# Editing a nanobody against a split barrel stress protein

A tyrosine ends the target chain and borders a binding site built from strands and loops. The target is the general stress protein FMN-binding split barrel domain-containing protein of Sinirhodobacter populi, and the binder is a 124-residue nanobody. Every structure and outcome here is computed rather than measured.

Target sequence: MTTGGADLSAPFHVIRRQEDHPMNETDETLNRTLWGLVTSERTVMLSLNAADALPRPMTALIEPGTDEKVNPVAWFYAGQNDPLVTELRQSGAANAPAFFTFTSRDHHLFATVRGAIAVSDDAAIRKRFSTPEAMSWFPDPQEPPVLLRFDPADAEIWNADFSFVDGVKLLLGAKAEDTLAAKVAKIAY

Starting nanobody: QVQLVESGGGLVQAGDSLTLSCAASGRTISSYVMGWFRQHPGKEREFVASILPGGSGTYYADSVKGRFTISRDDVKNMVYLQMNSLKPEDTAVYYCAAARFVKDYSNPEDYDYWGQGTQVTVSS

In silico complex, binder last:
């Protein structure tokens, strides 16, 4: 592999030579904040890594307590003809690489979450998330939505500590680098 | 890093049942595709069974369908292979495997983590 022979030849893994390692308390806090905000605000932009289709807005369906879990799971409903579903089914793969991005409504938190996505037939989850609100996107009973399970692998989270008003002042004449130095967390799930 | 340790192998007679266990450590396996493979002497590893996160998708090699059942317990971080109606041709070293991304569930190259294996010997 590399020096010491450890590796392992994957270029990505060589970068982690150090011990960065257990998530620090700041990263844990930002990760919990991310999942709490996804739970309450719900809208993300979801895509397969390899698809020709552009990312699409999707409502994230999150079980209570997910923001406290080591391995969060996000669920989505999509239409039978959604290009994401079509590609998953045509590939025959057990799952596929995917990602979603998230921007909080107050513009203080941004994230990209990468993971694996698969069509799911989990009846308990489908029952749990078959509320009138979720089903309002799929009014045709002849075309029930497809349930998707997203299992995160990693995330990058940006947290900006200023108000929108302060951000506008900075863009109009203040030094941005001192105020826009947002915390960045890198999470491995 | 995920570490996998199989157990439950042994010597049994044709027609018997046996349950293999795979204990995972290092990370929880709830987001992983888990699989069982086996290797006959002098042969390449061959697919036996796999199970998706959440347990909803299970897949089996034709030679074991109806006789073997894969299951998972994500709370205990365990994967199981229930083997019924065992035949001498089931004699092999059985391996537990894991990956987050699996394009072809039957391809050993799609799995990232492997256990050391447990021997199953079925006498006629």
């Amino acid at each position: 592999m590399t020096t010491g022979g450890a590796d392992l030849s994957a270029p990505f893994h060589v970068i982690r030579r150090q011990e960065d390692h257990p998530m620090n308390e700041t990263d844990e806090t930002l990760n919990r904040t991310l999942w709490g905000l996804v739970t309450s605000e719900r809208t993300v932009m979801l895509s397969l890594n390899a698809a020709d289709a552009l990312p699409r807005p999707m409502t994230a369906l999150i079980e209570p307590g997910t923001d406290e879990k080591v391995n969060p799971v996000a669920w989505f409903y999509a239409g039978q003809n959604d290009p994401l579903v079509t590609e998953l089914r045509q590939s025959g793969a057990a799952n596929a690489p995917a990602f979603f991005t998230f921007t909080s409504r107050d513009h203080h938190l941004f994230a990209t979450v990468r993971g694996a996505i698969a069509v799911s037939d989990d009846a308990a989850i489908r029952k749990r998330f078959s509320t009138p609100e979720a089903m309002s996107w799929f009014p045709d009973p002849q075309e029930p939505p497809v349930l998707l399970r997203f299992d995160p692998a990693d995330a990058e989270i940006w947290n900006a500590d200023f108000s929108f008003v302060d951000g506008v002042k900075l863009l109009l004449g203040a030094k941005a680098e001192d105020t826009l130095a947002a915390k960045v967390a890198k999470i491995a799930y | 890093q995920v570490q996998l340790v199989e157990s439950g192998g042994g010597l049994v007679q044709a027609g018997d049942s046996l349950t293999l266990s795979c204990a995972a450590s290092g990370r929880t396996i709830s987001s992983y595709v888990m699989g069982w493979f086996r290797q006959h002497p002098g042969k390449e590893r061959e697919f036996v069974a796999s199970i998706l996160p959440g347990g909803s998708g299970t897949y089996y090699a034709d030679s074991v369908k109806g006789r073997f059942t894969i299951s998972r317990d994500d709370v205990k971080n365990m994967v199981y292979l229930q083997m019924n109606s065992l035949k001498p041709e089931d004699t092999a070293v059985y391996y537990c495997a894991a990956a987050r991304f699996v394009k072809d569930y039957s391809n050993p190259e799609d799995y990232d983590y492997w256990g050391q294996g447990t021997q199953v010997t079925v006498s006629s």

Numbering runs sequentially along each chain, without an antibody scheme. Edited residues always belong to the binder, and each step modifies the running best, initially the starting nanobody.

## Step 1

Ser31 in CDR1 rests against the target's Asp151. Is it true that S31T leaves binding unaffected?

Prediction: No, binding drops sharply. No reliable pose emerges. Threonine branches close to the backbone, which may be awkward here.

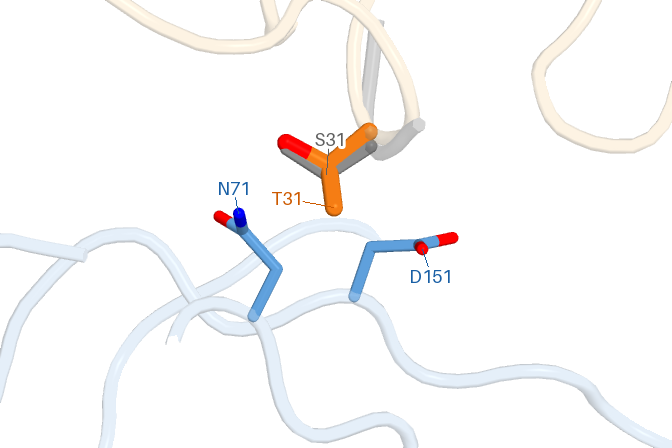
S31T near Asn71 and Asp151, with the old side chain gray, the new one orange and target residues blue. These views use one predicted model apiece and draw its polar contacts as dashes; the description keeps to bonds found in a majority of the models.

## Step 2

In CDR1, Arg27 hydrogen-bonds to the target's Tyr189 backbone and Ser31 touches Asp151. Ser56 in CDR2 hydrogen-bonds to the target's Asp121. Say we make R27H+S31N+S56D: gain, loss or no real change?

Prediction: Loss. The binder's placement becomes uncertain. Its Asp56 might repel the target's Asp121, but no edit is isolated.

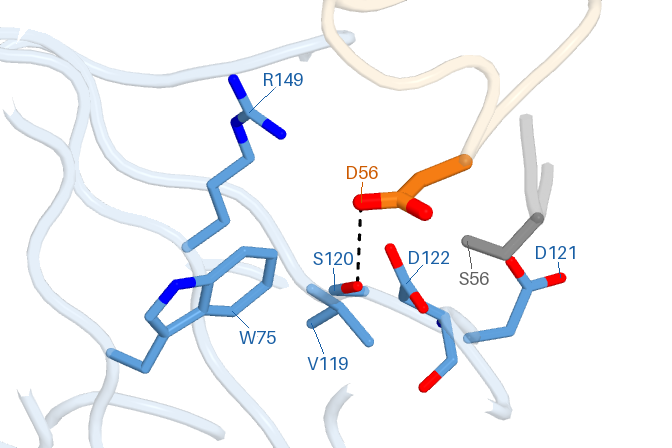
S56D with the target's Ser120, Asp121, Asp122 and Arg149.

## Step 3

In CDR2, Pro53 lies against the target's Asp151 and Ser56 bonds to Asp121. The backbone of Val102 in CDR3 hydrogen-bonds to the target's Asn95. Is P53N+S56A+V102T a poorer binder than the running best?

Prediction: Yes, much poorer. The new contacts are unclear. Losing proline's rigidity, serine's hydroxyl or valine's nonpolar surface could each contribute.

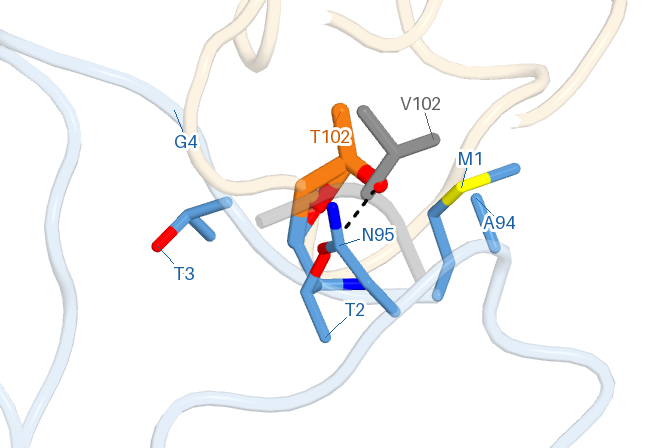
V102T with the target's Ala94, Asn95 and first four residues.

## Step 4

Arg100 in CDR3 hydrogen-bonds to the target's Pro152 and Tyr189 backbones, touches Ala153, and bonds through its own backbone to Asn95. Pro53 and Ser56 meet the target's Asp151 and Asp121, respectively. How does P53D+S56R+R100Y affect the favourability of binding?

Prediction: It goes far down. No dependable complex results. Tyrosine probably cannot reproduce arginine's bonds, and aspartate may repel the target's Asp151, though the effects cannot be separated.

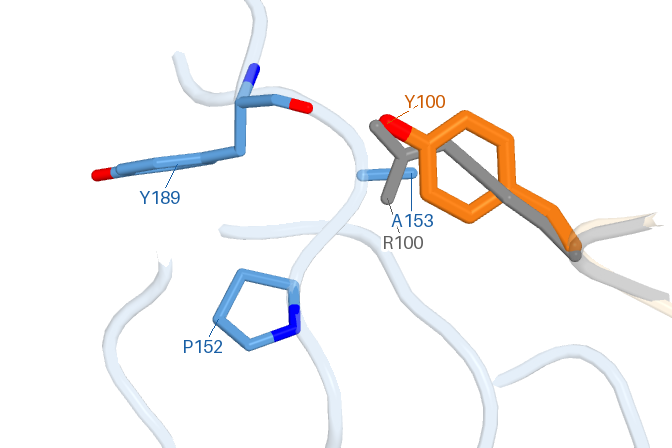
R100Y with the target's Pro152, Ala153 and Tyr189.

## Step 5

Val102 bonds to the target's Asn95 through its backbone. Would V102N lose grip on the target?

Prediction: Yes, its grip loosens greatly. The pose is unresolved. Asparagine can make the same backbone bond, so valine's shape or nonpolar character probably matters too.

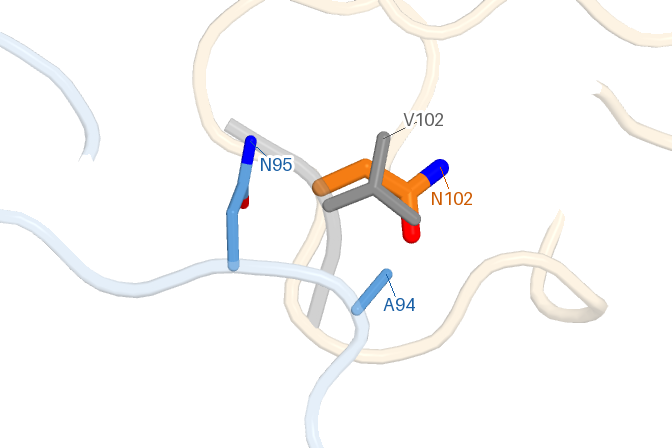
V102N beside the target's Ala94 and Asn95.

## Step 6

Phe101 in CDR3 covers the target's Pro97, Gly115 and Ala116, while Ser31 and Pro53 contact its Asp151. What does S31I+P53L+F101W do to binding strength?

Prediction: It decreases steeply. There is no trustworthy pose. All three side chains grow, so crowding is plausible, but its source is unknown.

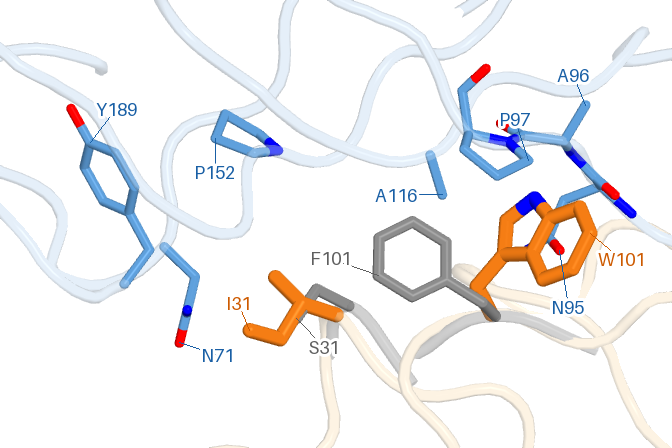
F101W and S31I near the target's Asn71, Pro97, Ala116 and Tyr189.

## Step 7

Phe101 lies on the strand patch formed by the target's Pro97, Gly115 and Ala116. Is it true that F101L leaves binding unaffected?

Prediction: No, binding drops heavily. The binder finds no clear position. Leucine is also hydrophobic, suggesting that this patch needs the ring's broad, flat face.

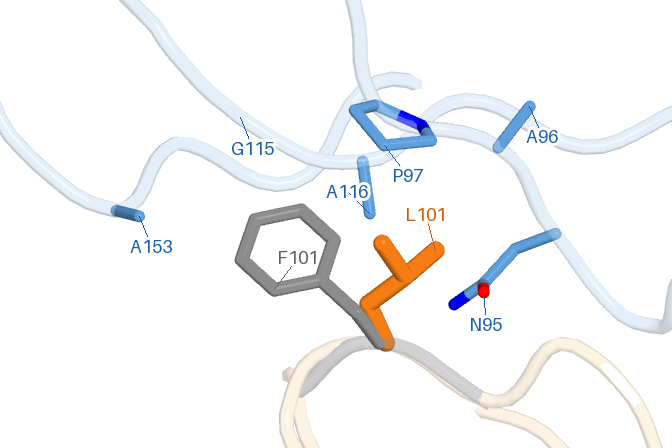
F101L with the target's Pro97, Gly115 and Ala116.

## Step 8

Ser31 touches the target's Asp151. Say we make S31F: gain, loss or no real change?

Prediction: A large gain, and this becomes the running best. Phe31 nestles against the target's Pro72, Val73, Asp151, Pro152 and Tyr189. The ring probably buries nonpolar surface beyond serine's reach. That apparently outweighs the loss of hydrogen bonds from the binder's Arg27, Thr28 and Ser56 to the target's Tyr189, Asn71 and Asp121, respectively.

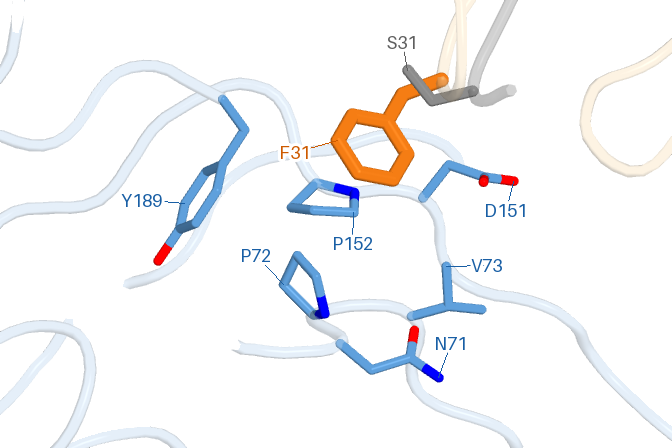
S31F among the target's Pro72, Val73, Asp151, Pro152 and Tyr189.

## Step 9

Gly54 in CDR2 just grazes the target's Arg149. Is G54W a poorer binder than the running best?

Prediction: Yes, far poorer. No convincing pose appears. Tryptophan may lack room, or the loop may need glycine's backbone freedom.

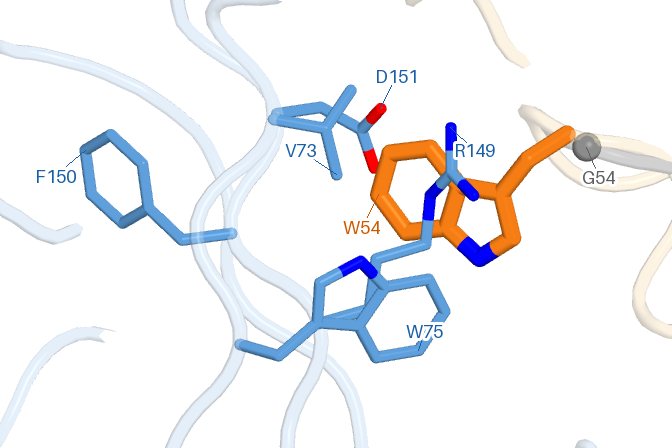
G54W near the target's Val73, Trp75, Arg149 and Asp151.

## Step 10

Phe31 contacts the target's Pro72, Val73, Asp151, Pro152 and Tyr189. How does F31I affect the favourability of binding?

Prediction: It falls a long way. The new contacts cannot be assigned. Like threonine, isoleucine branches early and lacks a ring, so shape seems to matter beyond hydrophobicity.

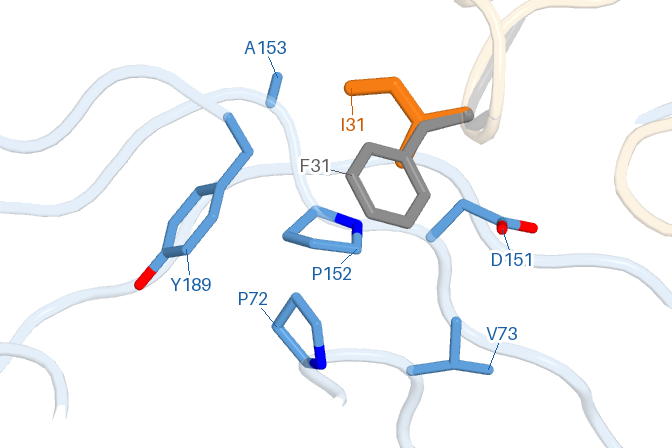
F31I with the target's Pro72, Val73, Pro152 and Tyr189.

## Step 11

Leu52 in CDR2 now only brushes the target's Ala94. Would L52Y lose grip on the target?

Prediction: Yes, its grip loosens severely. The pose is uncertain, and so light a contact does not explain the loss. Tyrosine might crowd the neighbouring binder loops.

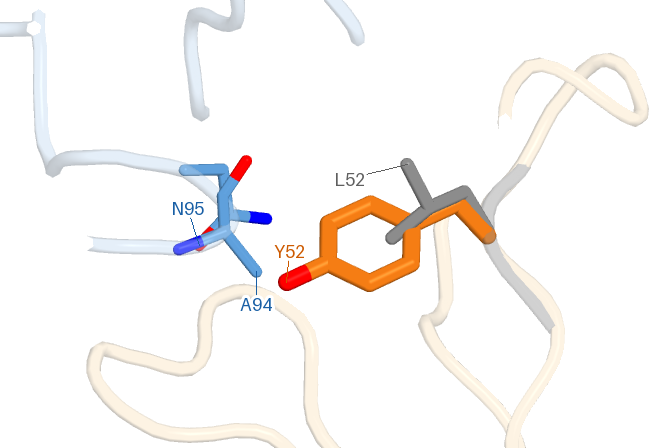
L52Y beside the target's Ala94 and Asn95.

## Step 12

Arg100 links the target's Asn95, Pro152 and Tyr189 through hydrogen bonds and leans on Ala153. What does R100P do to binding strength?

Prediction: It decreases greatly. No credible pose remains. Proline lacks arginine's reach and hydrogen-bond donors, and may also distort CDR3.

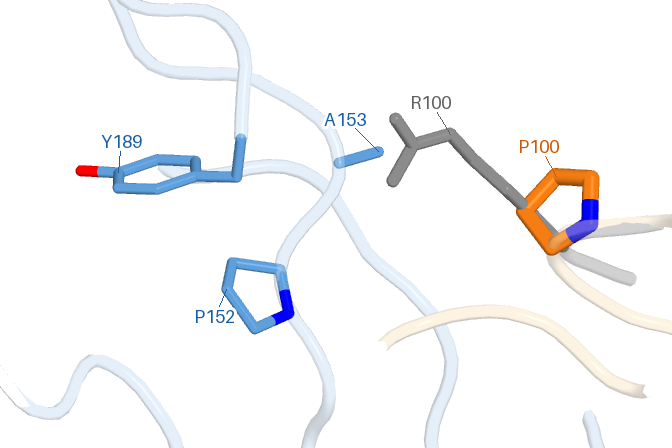
R100P with the target's Pro152, Ala153 and Tyr189.

## Step 13

Ser30 in CDR1 makes only glancing contact with the target's Arg149 and Asp151. Is it true that S30R leaves binding unaffected?

Prediction: No, binding rises, and the edit joins Phe31 in the running best. Arg30 hydrogen-bonds to the target's Asn71. Reaching this loop seems to outweigh the nearby like charge of the target's Arg149.

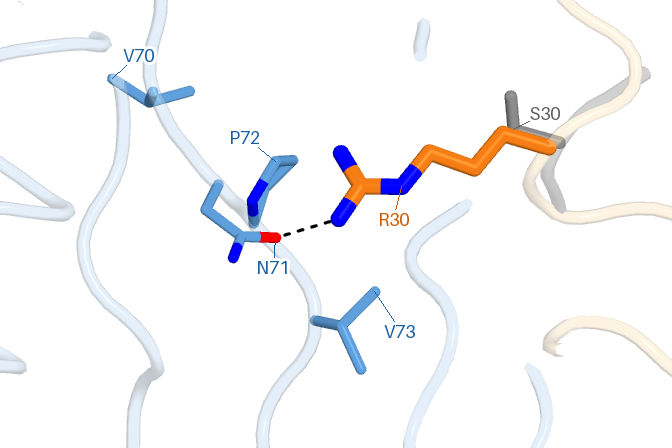
S30R with the target's Val70, Asn71, Pro72 and Val73.

## Step 14

Gly57 and Tyr59 in CDR2 and Asp104 in CDR3 have no consistent target contacts. Say we make G57M+Y59F+D104N: gain, loss or no real change?

Prediction: Gain, and all three edits carry forward. Met57 lies against the target's Ser120 and Asp121, Phe59 skims Ala93, and Asn104 meets Gly92.

Elsewhere, the binder's Leu52 settles on the target's Ala94, and Ser56 regains its bond to Asp121 and touches Asp122. The binder's Val102 loses a backbone bond with the target's Ala94, and Lys103 stops resting on Ala93. Broader coverage of the target's loops may explain the gain, but no single edit can take the credit.

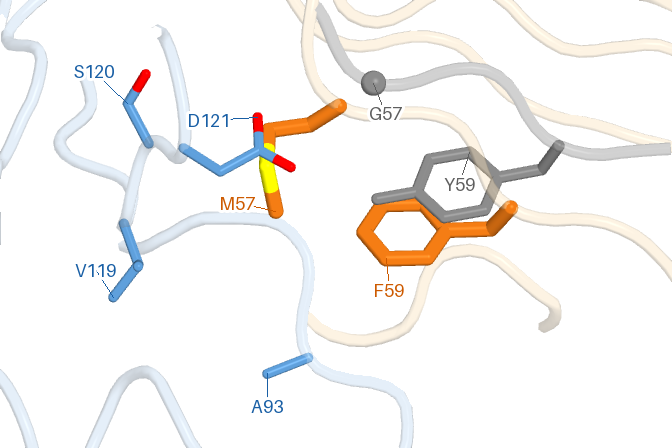
G57M and Y59F with the target's Ala93, Val119, Ser120 and Asp121.

## Step 15

Arg30 bonds to the target's Asn71, Phe31 occupies the patch around its Pro72 and Pro152, and Ser56 meets its Asp121 and Asp122. Is R30M+F31D+S56G a poorer binder than the running best?

Prediction: Yes, much poorer. Its placement is unreliable. Two hydrogen-bonding side chains disappear and an acid replaces the ring beside the target's Asp151, any of which could hurt.

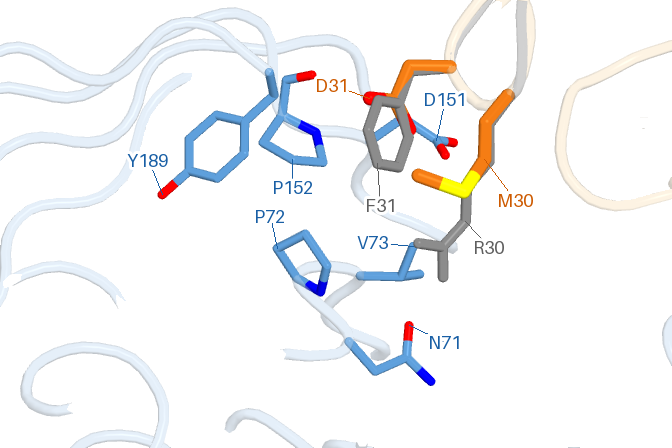
F31D and R30M with the target's Asn71, Pro72, Asp151 and Tyr189.

## Step 16

Val102 rests on the target's Ala94 and makes backbone hydrogen bonds with Asn95. How does V102P affect the favourability of binding?

Prediction: It goes down sharply. No well-defined pose is found. Proline has no backbone NH and restricts the chain, probably disrupting this pairing.

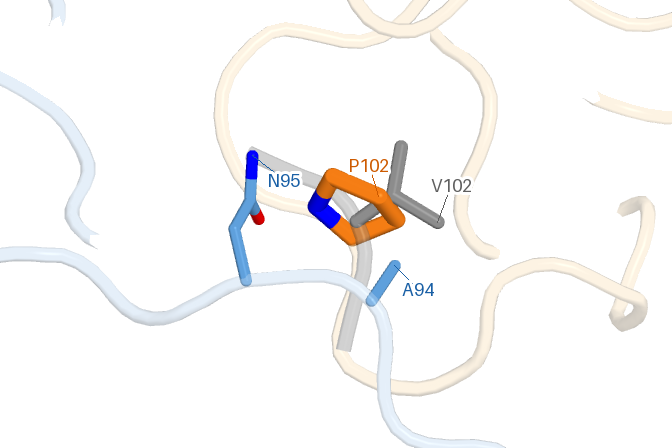
V102P beside the target's Ala94 and Asn95.

## What this target wants

The overall best comes from step 14 and carries S30R+S31F+G57M+Y59F+D104N. It is predicted to bind far better than the start, with a confidently modelled interface that again includes the bond from the binder's Arg27 to the target's Tyr189 backbone.

Final nanobody: QVQLVESGGGLVQAGDSLTLSCAASGRTIRFYVMGWFRQHPGKEREFVASILPGGSMTFYADSVKGRFTISRDDVKNMVYLQMNSLKPEDTAVYYCAAARFVKNYSNPEDYDYWGQGTQVTVSS

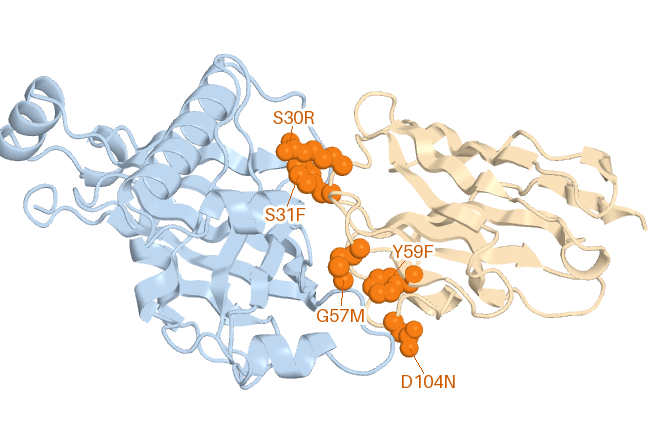
The whole final complex, with the target pale blue, the binder pale orange and side chains that differ from the start as orange spheres.

The predictions favor two phenylalanines on the binder: Phe31 among the target's Pro72, Val73, Pro152 and Tyr189, and Phe101 over its Pro97, Gly115 and Ala116. They also favor long hydrogen-bond donors, with Arg30 reaching the target's Asn71 and Arg100 reaching its Pro152 and Tyr189 backbones.

The binder's residues 102 to 105 run along the target's Gly92 to Asn95, pairing backbone to backbone, with valine preferred at 102. Met57, Phe59 and Asn104 are supported only as a group, and Pro53 and Ser56 are never changed alone.

The predictions argue against aliphatic substitutes for either key ring, threonine at binder position 31, bulky aromatics at 52 or 54, proline at 100 or 102, and asparagine at 102. Acids facing the target's Asp121 or Asp151 also look unpromising, although they appear only in combined edits.